The target was a RapA2 cadherin-like domain-containing protein from a Verrucomicrobiota bacterium.

Target sequence: MRCVAVDSSTSVTDQVAAVGVSVSPGAQFDFLDTGNGTLPVGTVFTVINNTSADPIAGTFSNLPDGATFTSNSNTYQVNYAGGDGNDLTLTVVP

Starting minibinder sequence: SSDTLRVFLMNKGTSKEKVAEKIKSMDLEDDNEIAKESLKSAFEKFGLDFSEVEDGFSYGDSDAWVSAILILLEAFKKKPDIKAFAIVMLSRSS

Modelled complex:
């Protein structure tokens, strides 16, 4: 299940919205960055909006919690307890 | 089967050529109902009419993806308060 969110912030993110989220073993994450140039530090992309009070169960095989990765001059930090504490977010960090 | 969560990221520096390059590199399976709902939601948020591209998804053509995302890119670039735009896609492979 997927949805796209557009807001007045510095970013717009499509979201997977669900009540309860479980990531299957072997699931893959793919970051397809077409951008050029830097984004403001603190920019947040909510990739999964988990509306359950329960945490996301599991992680993508190639996207561990707390990991960082760099793409096109931006560094992103992964958080499976983002938002209200239960969403998958990517945050631009220094 | 395995699942892949894809984040397709654009910013103000994104070019048409980079969009086409990245979409074609995805080697998408033609599971258009999930893709159509995500893109339709994005079109609605930008006040666009998804029916102009919808029939291309019936043929499993990556050109339909390119056309839809280029329309979104153009609309996003006209919004000076939005710095980045991401489309989140869930795909299955077997």
């Amino acid at each position: 299940m997927r949805c796209v969110a557009v807001d007045s912030s510095t970013s717009v993110t499509d979201q997977v919205a669900a009540v309860g989220v479980s990531v299957s073993p072997g699931a893959q994450f793919d970051f397809l960055d077409t951008g050029n140039g830097t984004l403001p530090v603190g920019t947040v992309f909510t990739v999964i909006n988990n509306t359950s009070a329960d945490p996301i169960a599991g992680t993508f095989s190639n996207l561990p919690d707390g990991a960082t990765f760099t793409s096109n001059s931006n560094t992103y930090q992964v958080n499976y307890a983002g938002g209200d504490g239960n969403d998958l977010t990517l945050t631009v960090v220094p | 089967s395995s699942d892949t969560l894809r984040v397709f990221l654009m910013n103000k520096g994104t070019s048409k050529e980079k969009v086409a390059e990245k979409i074609k590199s995805m080697d998408l399976e033609d599971d258009n109902e999930i893709a159509k709902e995500s893109l339709k939601s994005a079109f609605e948020k930008f006040g666009l009419d998804f029916s102009e591209v919808e029939d291309g998804f019936s043929y499993g053509d990556s050109d339909a993806w390119v056309s839809a995302i280029l329309i979104l890119l153009e609309a996003f670039k006209k919004k000076p308060d939005i710095k980045a735009f991401a489309i989140v896609m869930l795909s299955r492979s077997s």

All structures and binding outcomes here were computer predictions, not measurements.

The binder with D3Y+R6N+N11S was predicted to outbind the starting design. Tyr3 kept the backbone hydrogen bond to the target's Gln28. Asn6 gave up a salt bridge to target Asp30, and Ser11 a hydrogen bond to target Asn36, while binder Ser15 gained a backbone bond to target Thr34. These contacts did not readily explain the gain. All three changes passed into the running best.

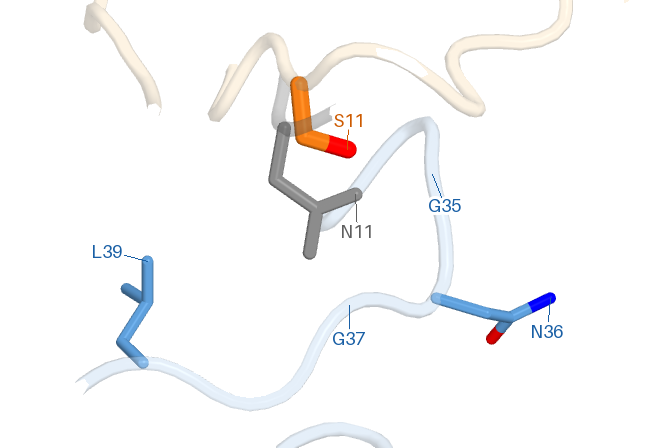
N11S near Gly35, Asn36 and Leu39, with the old side chain gray, the new one orange and target residues blue. Dashes in these pictures mark polar contacts in a single prediction; only those that persist from model to model count as bonds in the text.

The short version for N32F+A35I+I87S: worse predicted binding. Phe32 made no lasting contact, helix residue Ile35 reached target Arg2, and Ser87 hydrogen-bonded to target Asp14. However, the binder repositioned, and its Phe8, Met10 and Ser15 lost target Thr34, which may have outweighed the additions.

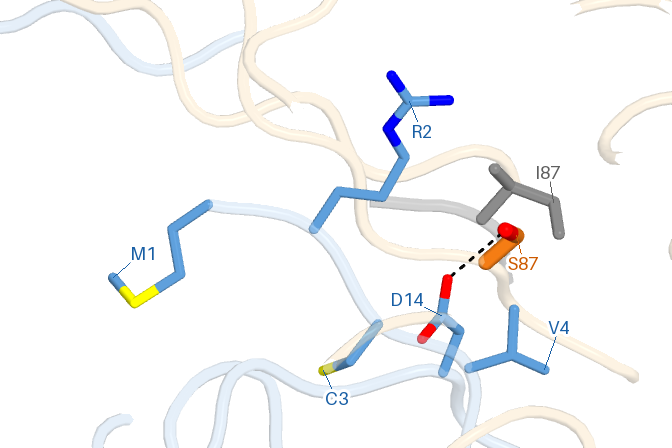
I87S with target Met1, Arg2, Val4 and Asp14.

In the model, the S2G+L5V+K18S variant seemed to bind far less strongly than the running best. On the binder's first strand, Leu5 had nestled against target Phe29, Ile48 and Phe60; the shorter valine missed Ile48. Ser18 lost the lysine's contacts with target Leu32 and Asp33, and Gly2 gave up only a glancing touch. Lost side-chain reach was a plausible cause.

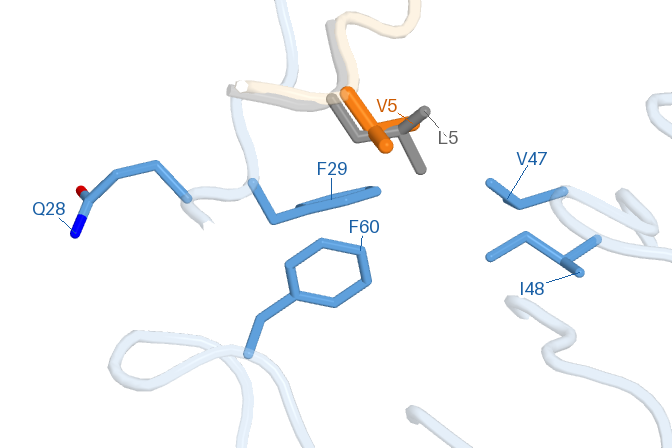
L5V with target Phe29, Ile48 and Phe60.

The L9N+K83T variant's affinity was estimated to be far lower than that of the running best. Binder Leu9 had lain against target Phe31, Asp33 and Phe45. Asparagine preserved the backbone bonds but kept only Phe31 of these three, and its polar amide probably suited the aromatic surroundings poorly. Loop position 83 stayed peripheral.

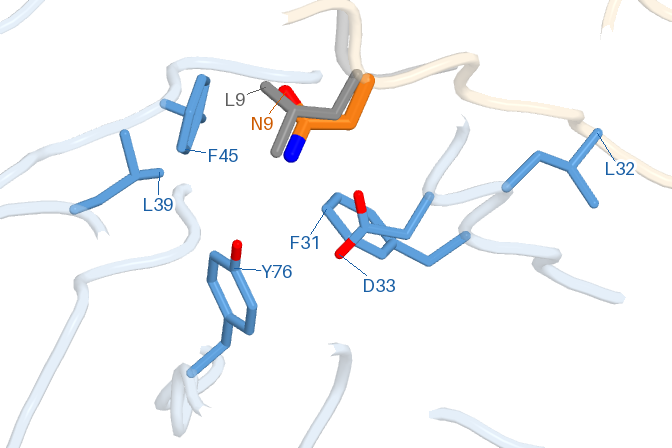
L9N with target Phe31, Asp33, Leu39 and Phe45.

D81R+I82W was modeled next, and it appeared to impair binding. Both binder loop positions had been free of steady contacts. Now Arg81 formed a salt bridge with target Asp7, and Trp82 rested on Ala5, Asp7 and Val12. Binder Lys18 meanwhile lost target Leu32 and Asp33, so the new contacts may have come at the expense of more useful ones.

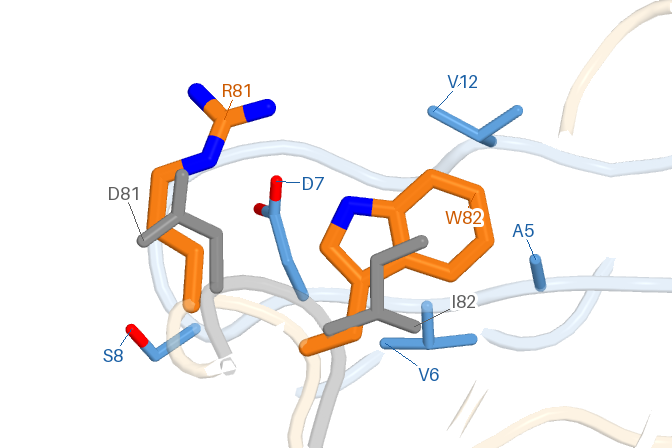
I82W and D81R with target Ala5, Asp7 and Val12.

Against the running best, M10Y+W65E likely lost on predicted binding. Tyr10 leaned on target Thr34 as methionine had, and helix position 65 had no steady target contact with either residue. The binder shifted, and its Lys18 let go of target Leu32 and Asp33. Replacing a large aromatic with a charge might have unsettled the fold, but the changes could not be separated.

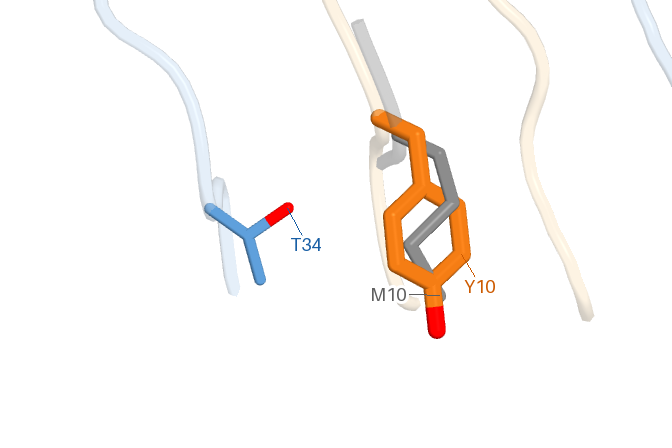
M10Y beside target Thr34.

The binder with V7R+T14S+I87E was predicted to fall far short of the running best, and no reliable bound arrangement emerged. Binder Val7 had sat against target Phe29, Phe31 and Val47, an unpromising place for a long, charged arginine. That remained an inference, since binder Thr14, which had hydrogen-bonded to target Thr34, and the marginal Ile87 changed too.

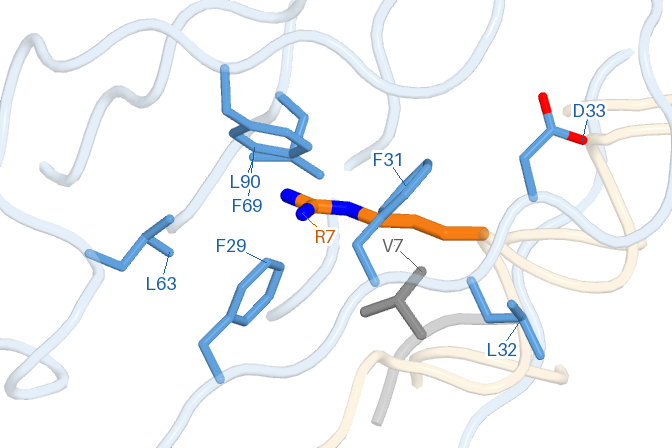
V7R laid onto the earlier design's pose, with target Phe29, Phe31 and Leu32.

For S15A+V88I, the prediction in short was likely no change. Ala15 kept the backbone bond to target Thr34, which needed no serine hydroxyl. On the binder's second strand, Ile88 added target Val4 and Val16 to the existing Val47 contact, without evident benefit. Neither change was carried forward.

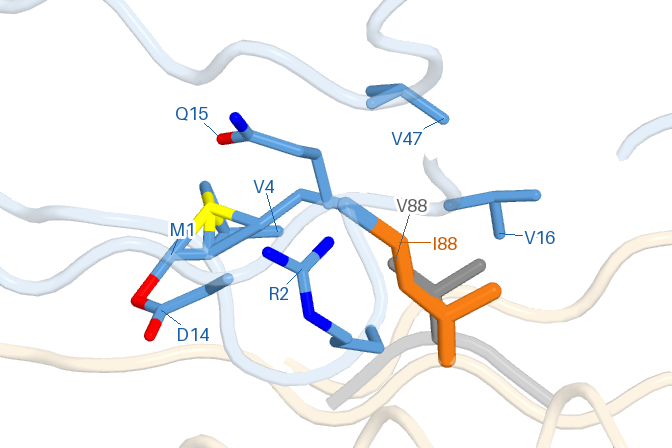
V88I with target Val4, Val16 and Val47.

As computed, the I82V+F85Y variant bound less strongly than the running best. Both new residues touched target Val12, where their predecessors had made no steady contact. The binder also moved, separating its Met10 from target Thr34 and its Lys18 from target Leu32. Again, gains around position 82 accompanied losses elsewhere.

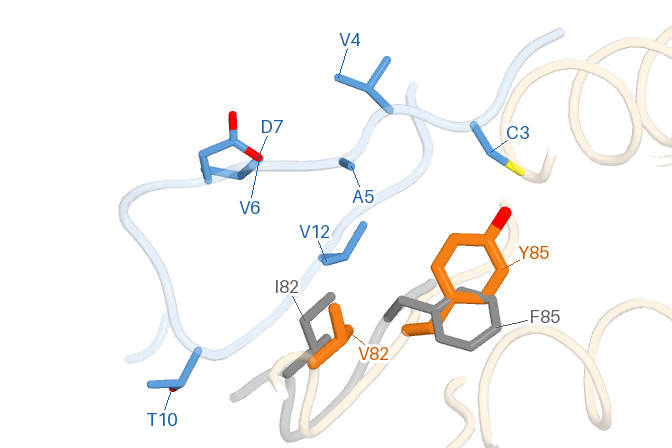
F85Y and I82V with target Ala5, Asp7 and Val12.

The F8L+A86V variant's affinity was estimated to be higher than that of the running best. Leu8 retained the contact with target Thr34 but dropped Leu32. Val86 met target Phe45 as alanine had, and its larger, strand-favoring side chain may have fitted that ring more snugly. Neither change was tested alone, and both joined the running best.

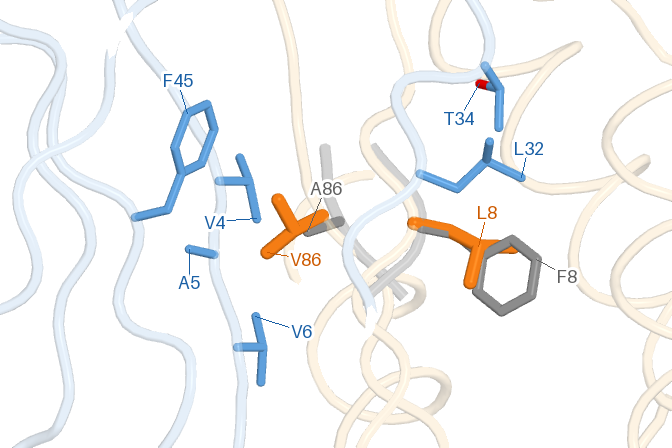
A86V and F8L with target Leu32, Thr34 and Phe45.

When L9H+K22E was modeled, it appeared to impair binding severely. In the new running best, Leu9 also reached target Leu39. Histidine gained a hydrogen bond to target Asp33 but lost Leu39 and Phe45, and the binder settled differently. In its first helix, Glu22 forfeited the lysine's salt bridge to target Asp30 and brought a like charge instead. Either change could have been costly.

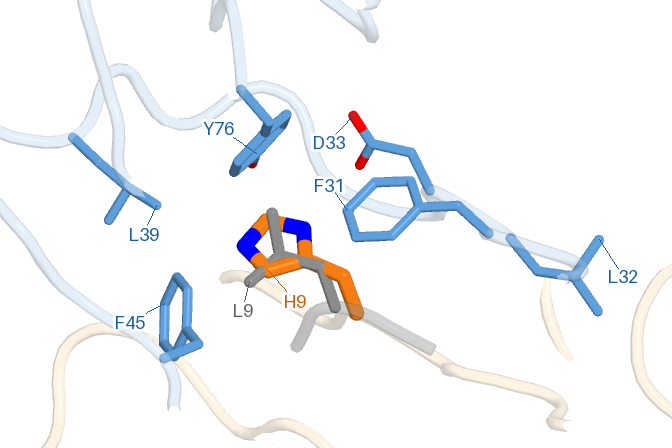
L9H with target Phe31, Asp33, Leu39 and Phe45.

Set against the running best, T4I+M10P likely lost on computed binding. Ile4 still lay against target Gln28, while Pro10 traded Thr34 for a backbone hydrogen bond to Asn36. The binder shifted, and its Leu9 left target Phe31 and Leu39. Proline's rigid ring may have distorted the end of the strand.

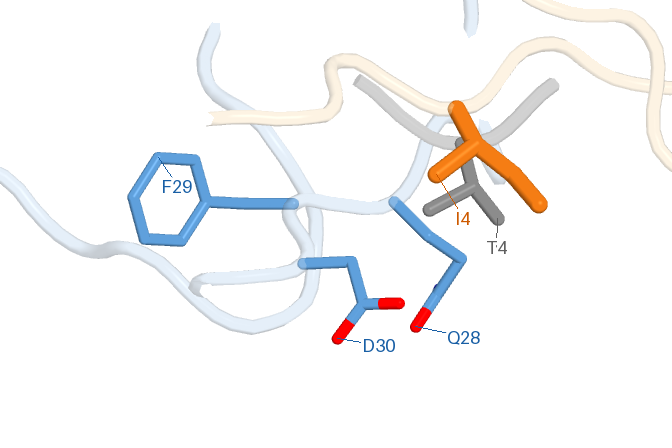
T4I with target Gln28, Phe29 and Asp30.

The binder with T4I+M10P+I71S was expected to underperform the running best by a wide margin. Ile4 and Pro10 now only grazed the target, and the binder was displaced. Helix position 71 made no steady contact before or after, yet adding I71S deepened the previous variant's loss, suggesting that isoleucine supported the binder's own fold.

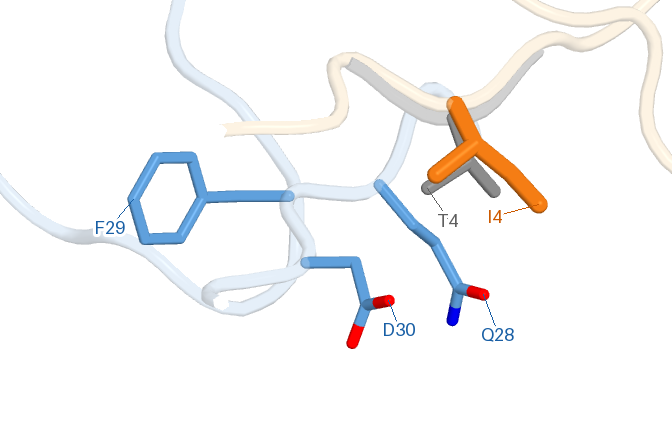
T4I beside target Gln28, Phe29 and Asp30.

The short version for T14I+S38T: binding was predicted to be weaker. Lacking a hydroxyl, Ile14 could not keep the hydrogen bond to target Thr34. Helix residue Thr38 lost the serine's bond to the backbone of target Val6, and the binder moved. Both small polar residues may have helped position it.

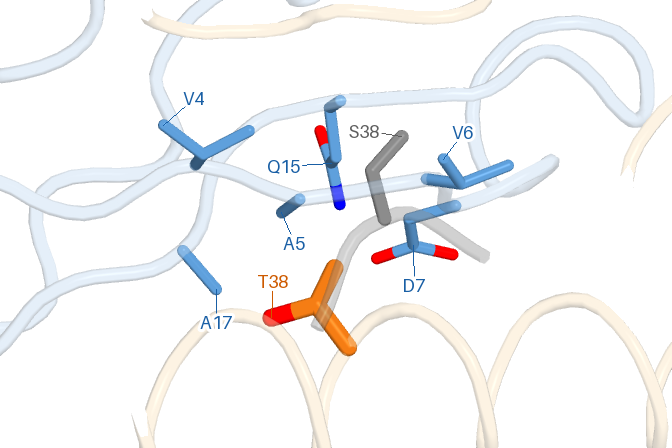
S38T with target Val6 and Asp7, the old binder laid onto the new pose.

The L9G+E33D variant seemed, by prediction, to bind far less strongly than the running best. Gly9 kept the backbone bonds but had no side chain for target Phe31, Asp33, Leu39 and Phe45. Because the change at binder position 33 was conservative and made no steady contact, the missing leucine was the likelier cause.

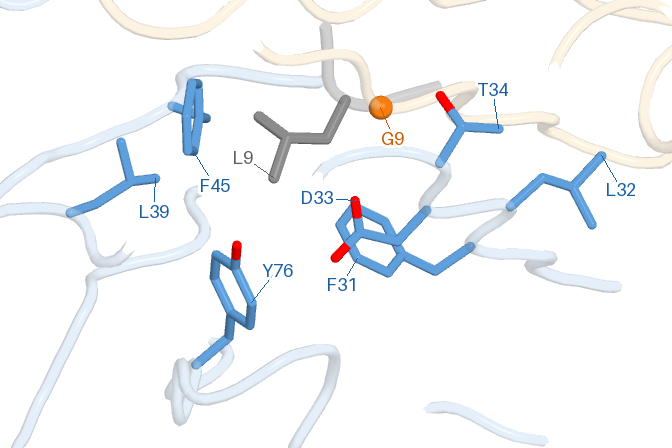
L9G with target Phe31, Asp33, Leu39 and Phe45.

The V7E+A84S variant's affinity was estimated to be well below that of the running best, a large drop. Glu7 kept valine's partners, target Phe29, Phe31 and Val47, but placing a charge among them was probably expensive, as with arginine. Ser84 lost alanine's contact with target Phe45, and the shifted binder's Leu5 and Leu9 lost contacts too.

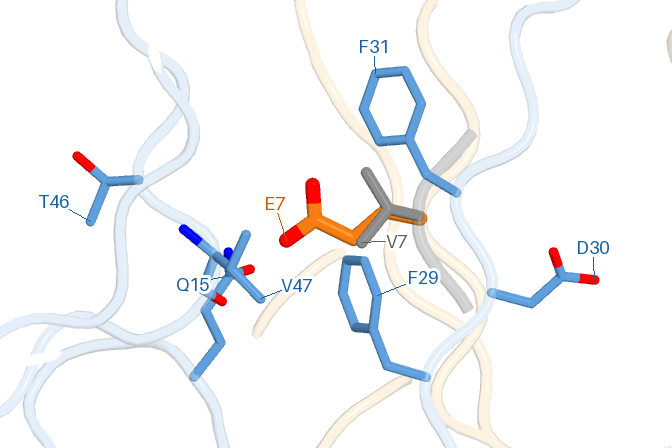
V7E with target Phe29, Phe31 and Val47.

Modeling Y3S+K40L suggested that it impaired binding. Ser3 kept the backbone bond to target Gln28, and helix position 40 remained without steady contact. The contacts did not explain this loss.

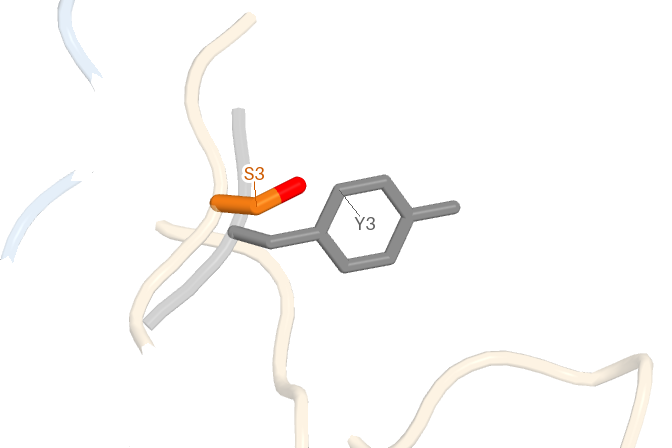
Y3S, with no target residue close enough to be drawn.

The overall best design combined D3Y+R6N+N11S with F8L+A86V. It was predicted to bind far better than the start, with a confidently modeled interface.

Final sequence: SSYTLNVLLMSKGTSKEKVAEKIKSMDLEDDNEIAKESLKSAFEKFGLDFSEVEDGFSYGDSDAWVSAILILLEAFKKKPDIKAFVIVMLSRSS

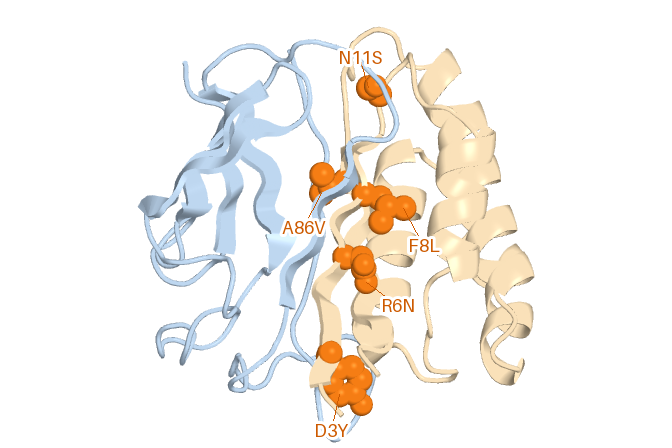
The final complex, with the target pale blue, the binder pale orange and side chains that differ from the start as orange spheres.

The predictions favored a binder strand whose positions 3, 5, 7 and 9 paired by backbone hydrogen bonds with target Gln28 through Thr34. Its side chains needed to be hydrophobic at three places: Leu5 against Phe29, Ile48 and Phe60; Val7 against Phe29, Phe31 and Val47; and Leu9 against Phe31, Leu39 and Phe45. Nonpolar residues at binder positions 84, 86 and 88 covered target Phe45 and Val47. Around this core, the favored design kept hydroxyls at 14 and 38 for target Thr34 and Val6, and lysines at 18 and 22 for the Asp33 backbone and the Asp30 side chain.

Although changes always came in groups, the predictions argued against a shorter residue at 5, charge at 7, a polar residue or glycine at 9, proline at 10 and serine at 71. Extra contacts on the periphery did not improve predicted binding when the hold around target Leu32 to Thr34 loosened.